Designing a minibinder against a minor capsid protein

The target was a minor capsid protein from unclassified Caudoviricetes.

Target sequence: MPRSINVGSRLNNYFNRKIAGLYGLAQNAAQQMEGQAKRKARWTDRTGNARQGLKGKVVKTNNMITIYLIHSVSYGIYLEKARSGKYAIIKPIFRANQSNVMSSLRRYWDNT

Starting binder sequence: QFPAENFGFDDKIIDKVIKFIKENDDVSVDDGAKEMLKLLKEKTGKEPSKDQKELAKEQVEFIKENKNDTAIQPFSFFMQPKNSQ

Backbone model:
Amino acid sequence: MPRSINVGSRLNNYFNRKIAGLYGLAQNAAQQMEGQAKRKARWTDRTGNARQGLKGKVVKTNNMITIYLIHSVSYGIYLEKARSGKYAIIKPIFRANQSNVMSSLRRYWDNT
Amino acid sequence: QFPAENFGFDDKIIDKVIKFIKENDDVSVDDGAKEMLKLLKEKTGKEPSKDQKELAKEQVEFIKENKNDTAIQPFSFFMQPKNSQ
């Protein structure tokens, strides 16, 4: 579809609204995973910095939405790998939610 | 088709790219993406697709913006029309 014509403008508006809705669903999922990570983390964090540094973020590109689950403190990689993964939280939360989140996003995308 | 998890950018590739960006000050998005795509090509034996190239740039840009982040787990949803087989 040519971008400069009225038809192309209406198609872009439709996809932009559809993408905005998907982005909102992804942001909700990211925030719920962030909350789960903060509640279920098994380490003791005397300052609260590691727990406060657990973040869920979403970025969109032209063709993709990416959900990131992050340790934002310098020692976060140690927490994920220490004690044979006993203190890991990012990968377990991701794995626990991946199927449900993907299905929710797919259902929205297919039905809008 | 439904997207594969992270388009082949597994945990090992992500960790290596994070290390590369942290060990080399002022890595450009393009240079970071080249490193990430090189690692993907080594893993798969195939040339990166257009979508993989776009995702590599996005993830490198994200890593650069979040320089203090030490463990990152991305997953990507591919926004293609339903009618693909």

All structures and effects on binding were computed from predicted models of the interface, not measured.

The first design combined T70V and F78L, and predicted binding improved. Both positions lay in the binder's strand. Valine gave up threonine's hydrogen bonds to the backbone of target V73, G76 and I77, but kept the backbone pairing with target H71 and the contact with I77. Leucine touched target N63 and M64, as phenylalanine had. These contacts did not explain the gain, but the design became the incumbent, the best so far and the basis for further replacements.

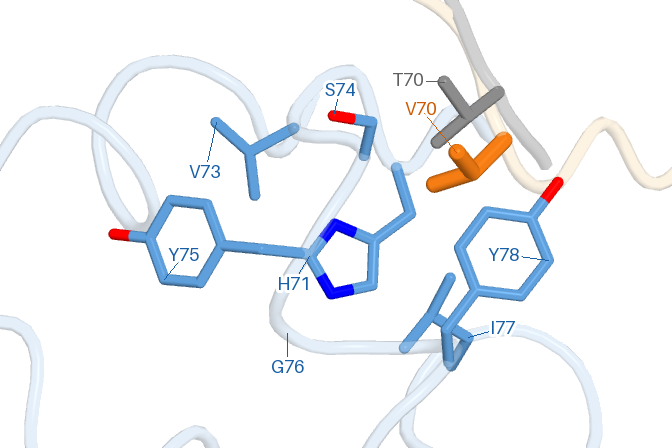
T70V is shown near target H71, V73, G76 and I77, with the old side chain gray, the new one orange and target residues blue. In every panel, a dashed line is a polar contact in that particular model; a bond that most other predictions lack is treated as absent in the text.

N66W with I72V brought a large predicted loss, and the binder could not be placed reliably. In the incumbent, loop residue N66 hydrogen-bonded to target K57, and strand residue I72 rested against target Y68. Tryptophan may have broken the polar link, while the shorter valine may have loosened the packing.

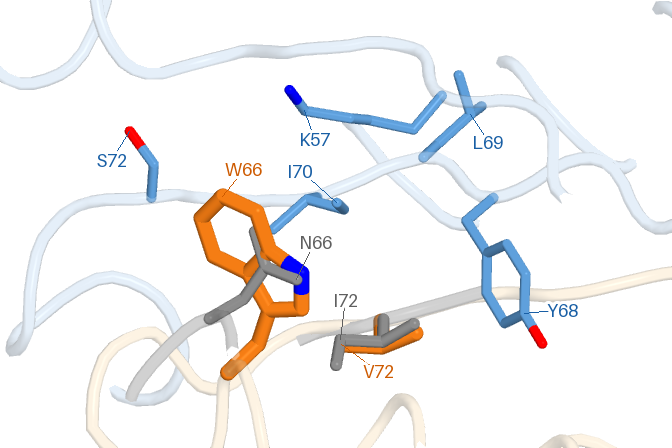
I72V and N66W are shown with target K57, Y68 and I70.

The next design carried Q73Y and L78Q, and predicted binding was reduced. Tyrosine still touched target F94 but lost glutamine's contact with target I90 and its backbone hydrogen bond to L69. Binder Q78 only grazed target N63 and left M64. Both observations suggested a less well seated strand.

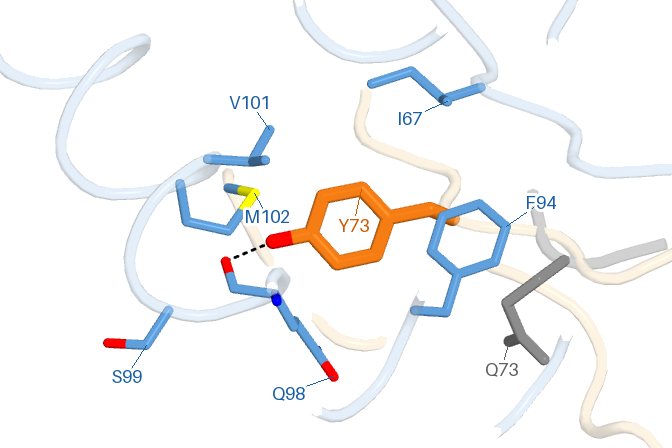
Q73Y is shown near target F94, Q98 and M102, with the old binder laid onto the new pose.

With F7M and F62A, predicted binding was much weaker, and no dependable model of the complex emerged. Binder loop residue F7 had touched target M64, while F62, in the third helix, had covered target K57, V59, Y68 and I70. Alanine's methyl group could hardly span that patch, making it a plausible culprit.

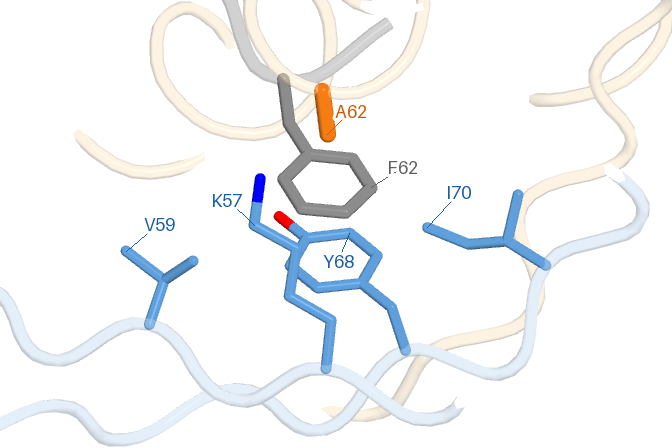
F62A is shown with target K57, V59, Y68 and I70.

Pairing F7Q with E58Y sharply reduced predicted binding and left the binder's position uncertain. E58, in the binder's third helix, had lain against target V59 and T61 and hydrogen-bonded to Y68. A bulky ring may not have fitted there, although the loss of binder F7 from target M64 could also have mattered.

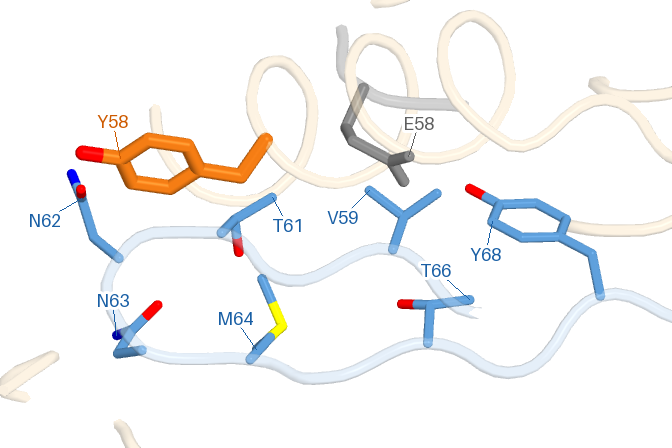
E58Y is shown near target V59, T61 and Y68, with the variant laid onto the earlier pose.

F7Y and Q73D gave a large predicted loss, with no trustworthy arrangement to inspect. Binder Q73 had packed against target I90 and F94, where a shorter, charged aspartate would probably be costly to bury. Tyrosine added a hydroxyl to the ring that had met target M64, and its share of the effect was unknown.

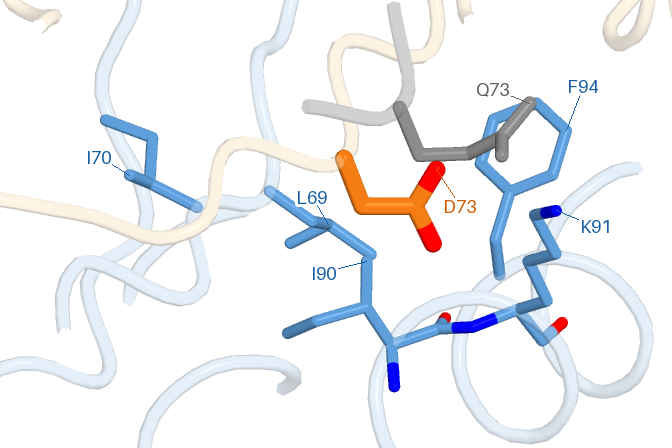
Q73D is shown near target L69, I90 and F94, with the variant laid onto the earlier pose.

When F62G was combined with V70S, predicted binding fell steeply and the docking became uncertain. Glycine removed the ring covering target V59, Y68 and I70, and it also tends to destabilize helices. Serine offered less nonpolar surface where valine had met target I77.

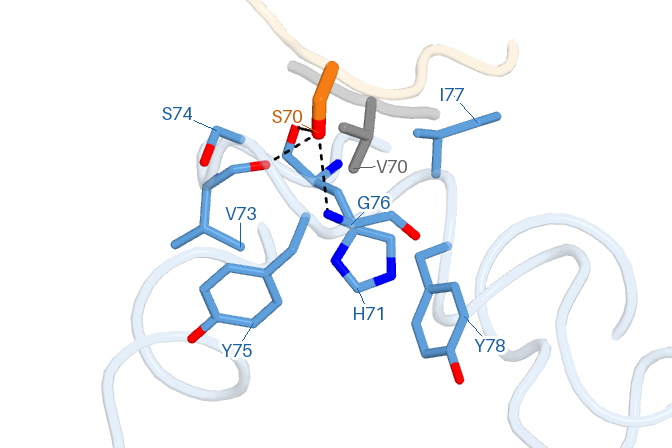
V70S is shown with target H71, V73 and I77.

A design bearing E58V and L78R had much weaker predicted binding. Valine touched target T61 but lost V59 and the hydrogen bond to Y68, and binder Q59 also left that tyrosine. Arginine only brushed target N63 and M64, where leucine had packed. Both helix and strand appeared to have lost some grip.

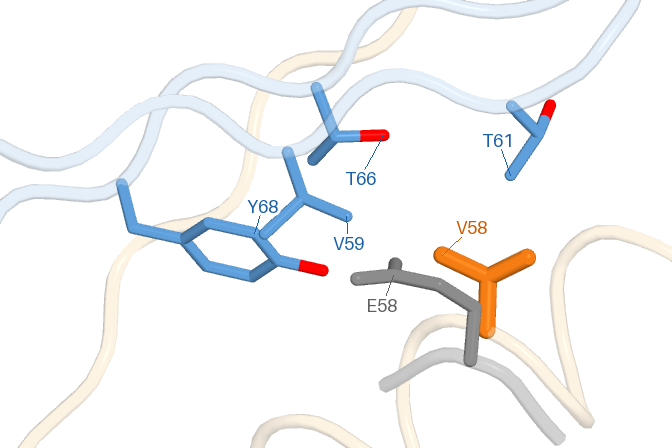
E58V is shown with target V59, T61 and Y68.

F75M and Q80P produced a predicted gain, and both entered the incumbent. In the strand, methionine kept phenylalanine's backbone bond to target I67 and its packing against F94, Q98, V101 and M102. In the following loop, proline packed against target W109, where glutamine had made a backbone hydrogen bond. Binder F2 gained target L22, L105 and R106, although binder F77 and M79 lost target W109. A flexible methionine may have fitted the pocket better, or proline may have steadied the loop.

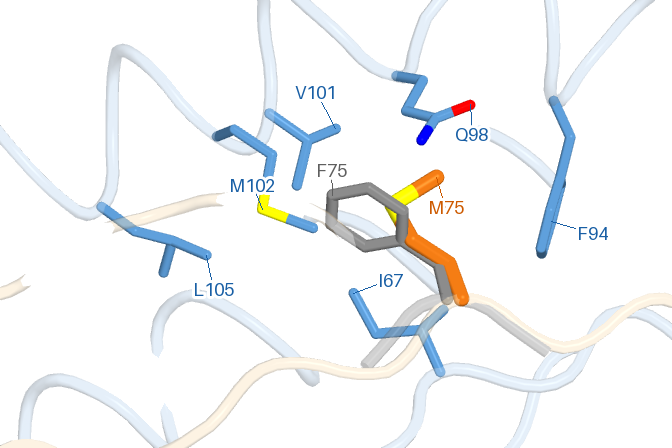
F75M is shown with target I67, F94, V101 and M102.

E58N with F77N greatly reduced predicted binding. In the binder's strand, F77 had sat among target L22, I65, M102 and L105 and paired with the backbone of I65. N77 instead touched target T66, and the binder shifted, as might be expected when a polar group replaces a hydrophobic anchor. Binder N58 made only glancing contact with target T61, M64 and Y68.

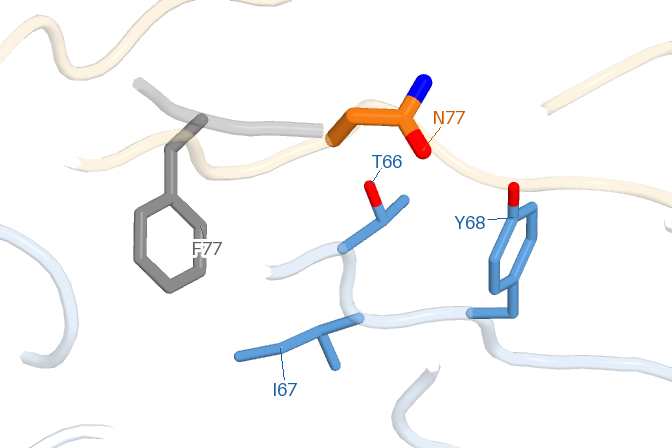
F77N is shown near target T66, I67 and Y68, with the old binder laid onto the new pose.

The replacements V70W and F77L led to a large predicted loss. Tryptophan reached target S74, G76 and I77, whereas valine had only skimmed H71 and S72. Leucine kept the backbone bond to target I65 but no longer packed against it or L22. Hydrophobicity without phenylalanine's size may have been insufficient, although tryptophan could have imposed its own cost.

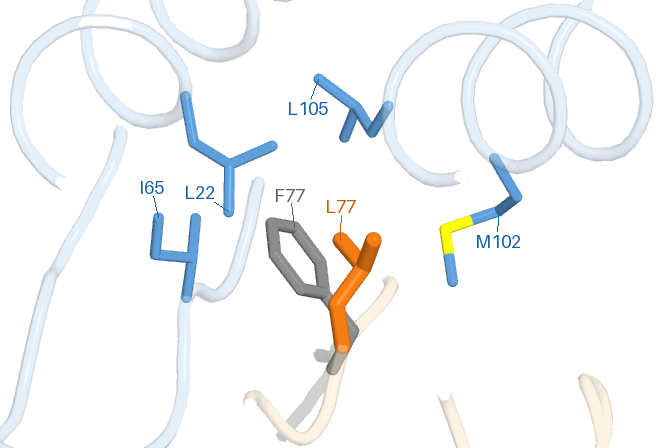
F77L is shown with target L22, I65, M102 and L105.

Two loop replacements, E5F and N68M, made predicted binding weaker. Phenylalanine packed against target Q98, where glutamate had only grazed M102, while methionine lost asparagine's light touch on target S72 and V73. Binder Q73 also left target I90. The added hydrophobic surface may have remained too exposed to help.

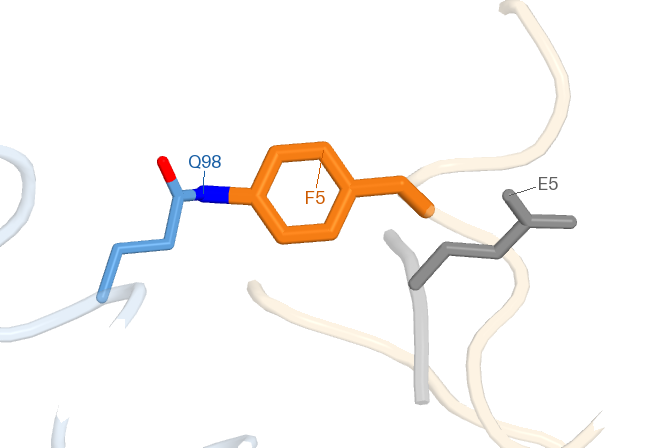
E5F is shown near target Q98, with the old binder laid onto the new pose.

With L55V and S76T, predicted binding was stronger, and this design became the incumbent. Threonine preserved serine's hydrogen bond to target T66 and added packing against M64, from which the shorter valine in the third helix largely withdrew. Threonine's branched side chain also favors strands, which may have helped. Elsewhere, binder D15 gained a salt bridge to target K86 and binder E54 a hydrogen bond to target N63, so the cause need not have been local.

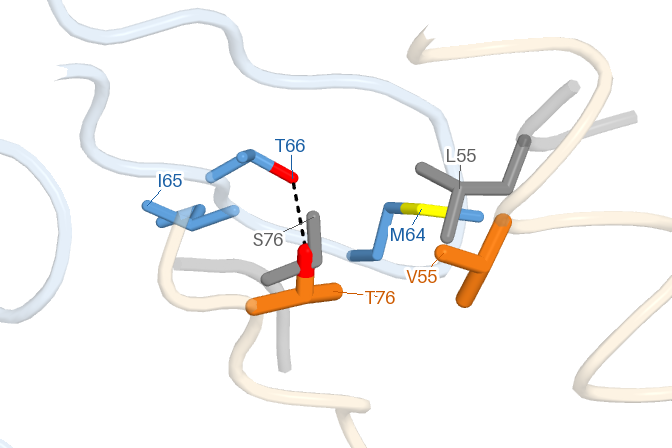
S76T and L55V are shown with target M64, I65 and T66.

E54V and Q73I together caused a large predicted loss. Valine, in the third helix, exchanged glutamate's hydrogen bond to target N63 for contact with M64. Isoleucine retained the backbone pairing with target L69 but lost Y87. Binder D15 also lost its bonds to target K86 and Y87, suggesting that nonpolar packing did not make up for the missing polar links.

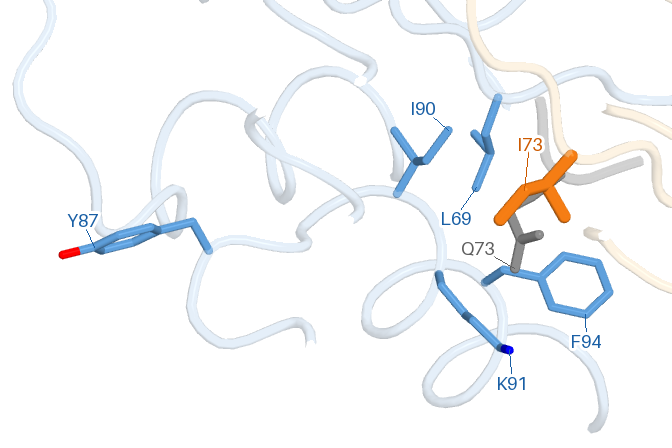
Q73I is shown with target L69, Y87, I90 and F94.

Q73I was then paired with F62I, and predicted binding was reduced. This time binder I73 kept all of glutamine's partners, while I62 held target Y68 and I70 but lost K57 and V59. The narrower coverage pointed toward the missing ring, although neither replacement was tested alone.

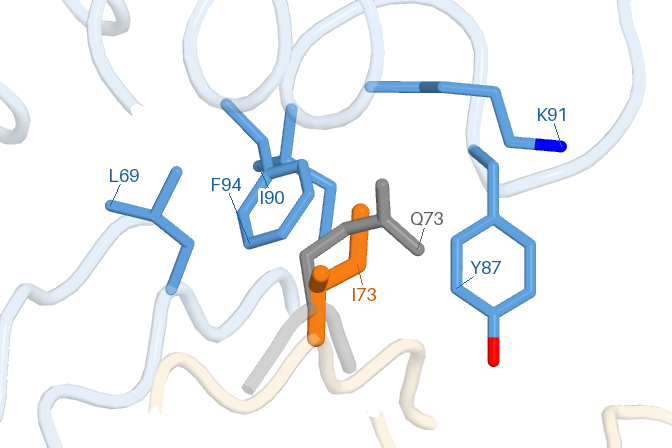
Q73I is shown among target Y87, I90, K91 and F94.

For E54Y with L78F, predicted binding was far weaker. Tyrosine lost the hydrogen bond to target N63 and scarcely reached M64. The restored phenylalanine touched both, where leucine had touched only M64. As in the E54V design, the salt bridge from binder D15 to target K86 vanished, again suggesting that these polar links mattered.

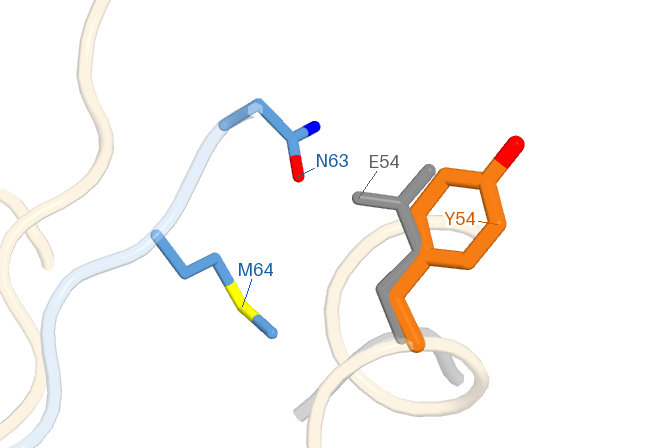
E54Y is shown with target N63 and M64.

A4S and D15Y resulted in a predicted loss. Neither alanine nor serine at binder loop position 4 had a lasting target contact. In the first helix, tyrosine traded aspartate's salt bridge to target K86 and hydrogen bond to Y87 for packing against L79 and R83. Losing the charge was the likelier cause.

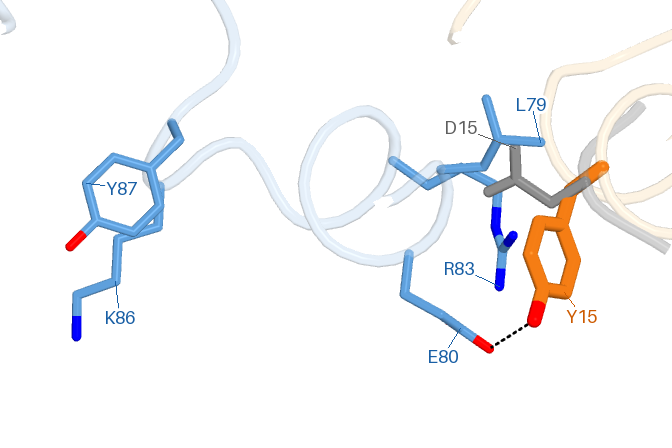
D15Y is shown with target L79, R83, K86 and Y87.

Combining F62I with A71S greatly reduced predicted binding. Serine kept alanine's strand contacts and added a hydrogen bond to the backbone of target K86. Isoleucine again lost target K57 and V59, and binder N66 lost its bond to that lysine. The new hydrogen bond apparently could not compensate, and burying a hydroxyl may itself have been costly.

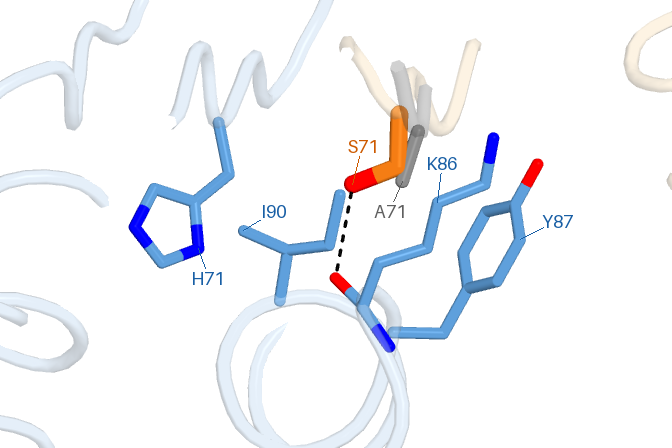
A71S is shown with target H71, K86 and Y87.

The best design overall carried T70V, F78L, F75M, Q80P, L55V and S76T. Its interface was modelled with confidence, and its predicted binding was much stronger than that of the starting binder.

Final binder sequence: QFPAENFGFDDKIIDKVIKFIKENDDVSVDDGAKEMLKLLKEKTGKEPSKDQKEVAKEQVEFIKENKNDVAIQPMTFLMPPKNSQ

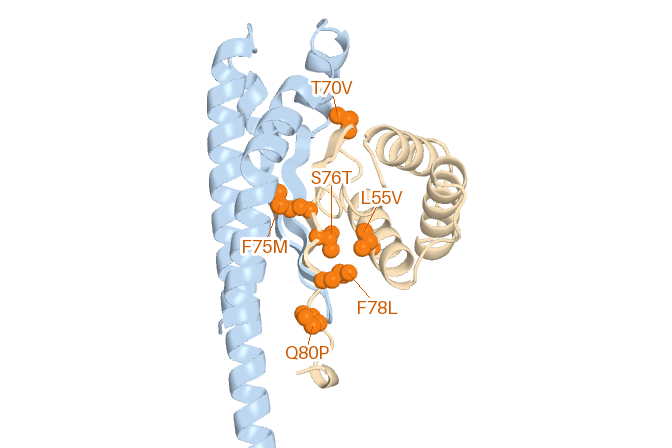
The whole final complex is shown with the target pale blue, the binder pale orange and side chains differing from the start as orange spheres.

Against this target, the predictions favored a binder strand paired with the target backbone from N63 to H71 and anchored by hydrophobic side chains. Binder M75 lay against target F94, V101 and M102, aromatic F77 against target L22 and L105, and M79 and P80 against target W109. The preferred strand also had compact V70 and A71, glutamine at 73, threonine at 76 and leucine at 78. Beside it, the predictions favored an aromatic ring at binder position 62 and polar links from binder D15, E54, E58 and N66 to target K86, N63, Y68 and K57, respectively.

They disfavored designs that shrank binder F62 or F77, replaced Q73, put polar side chains at position 78, or removed the acidic groups at 15, 54 and 58. Because replacements always came in pairs, each preference at a single position remained an inference.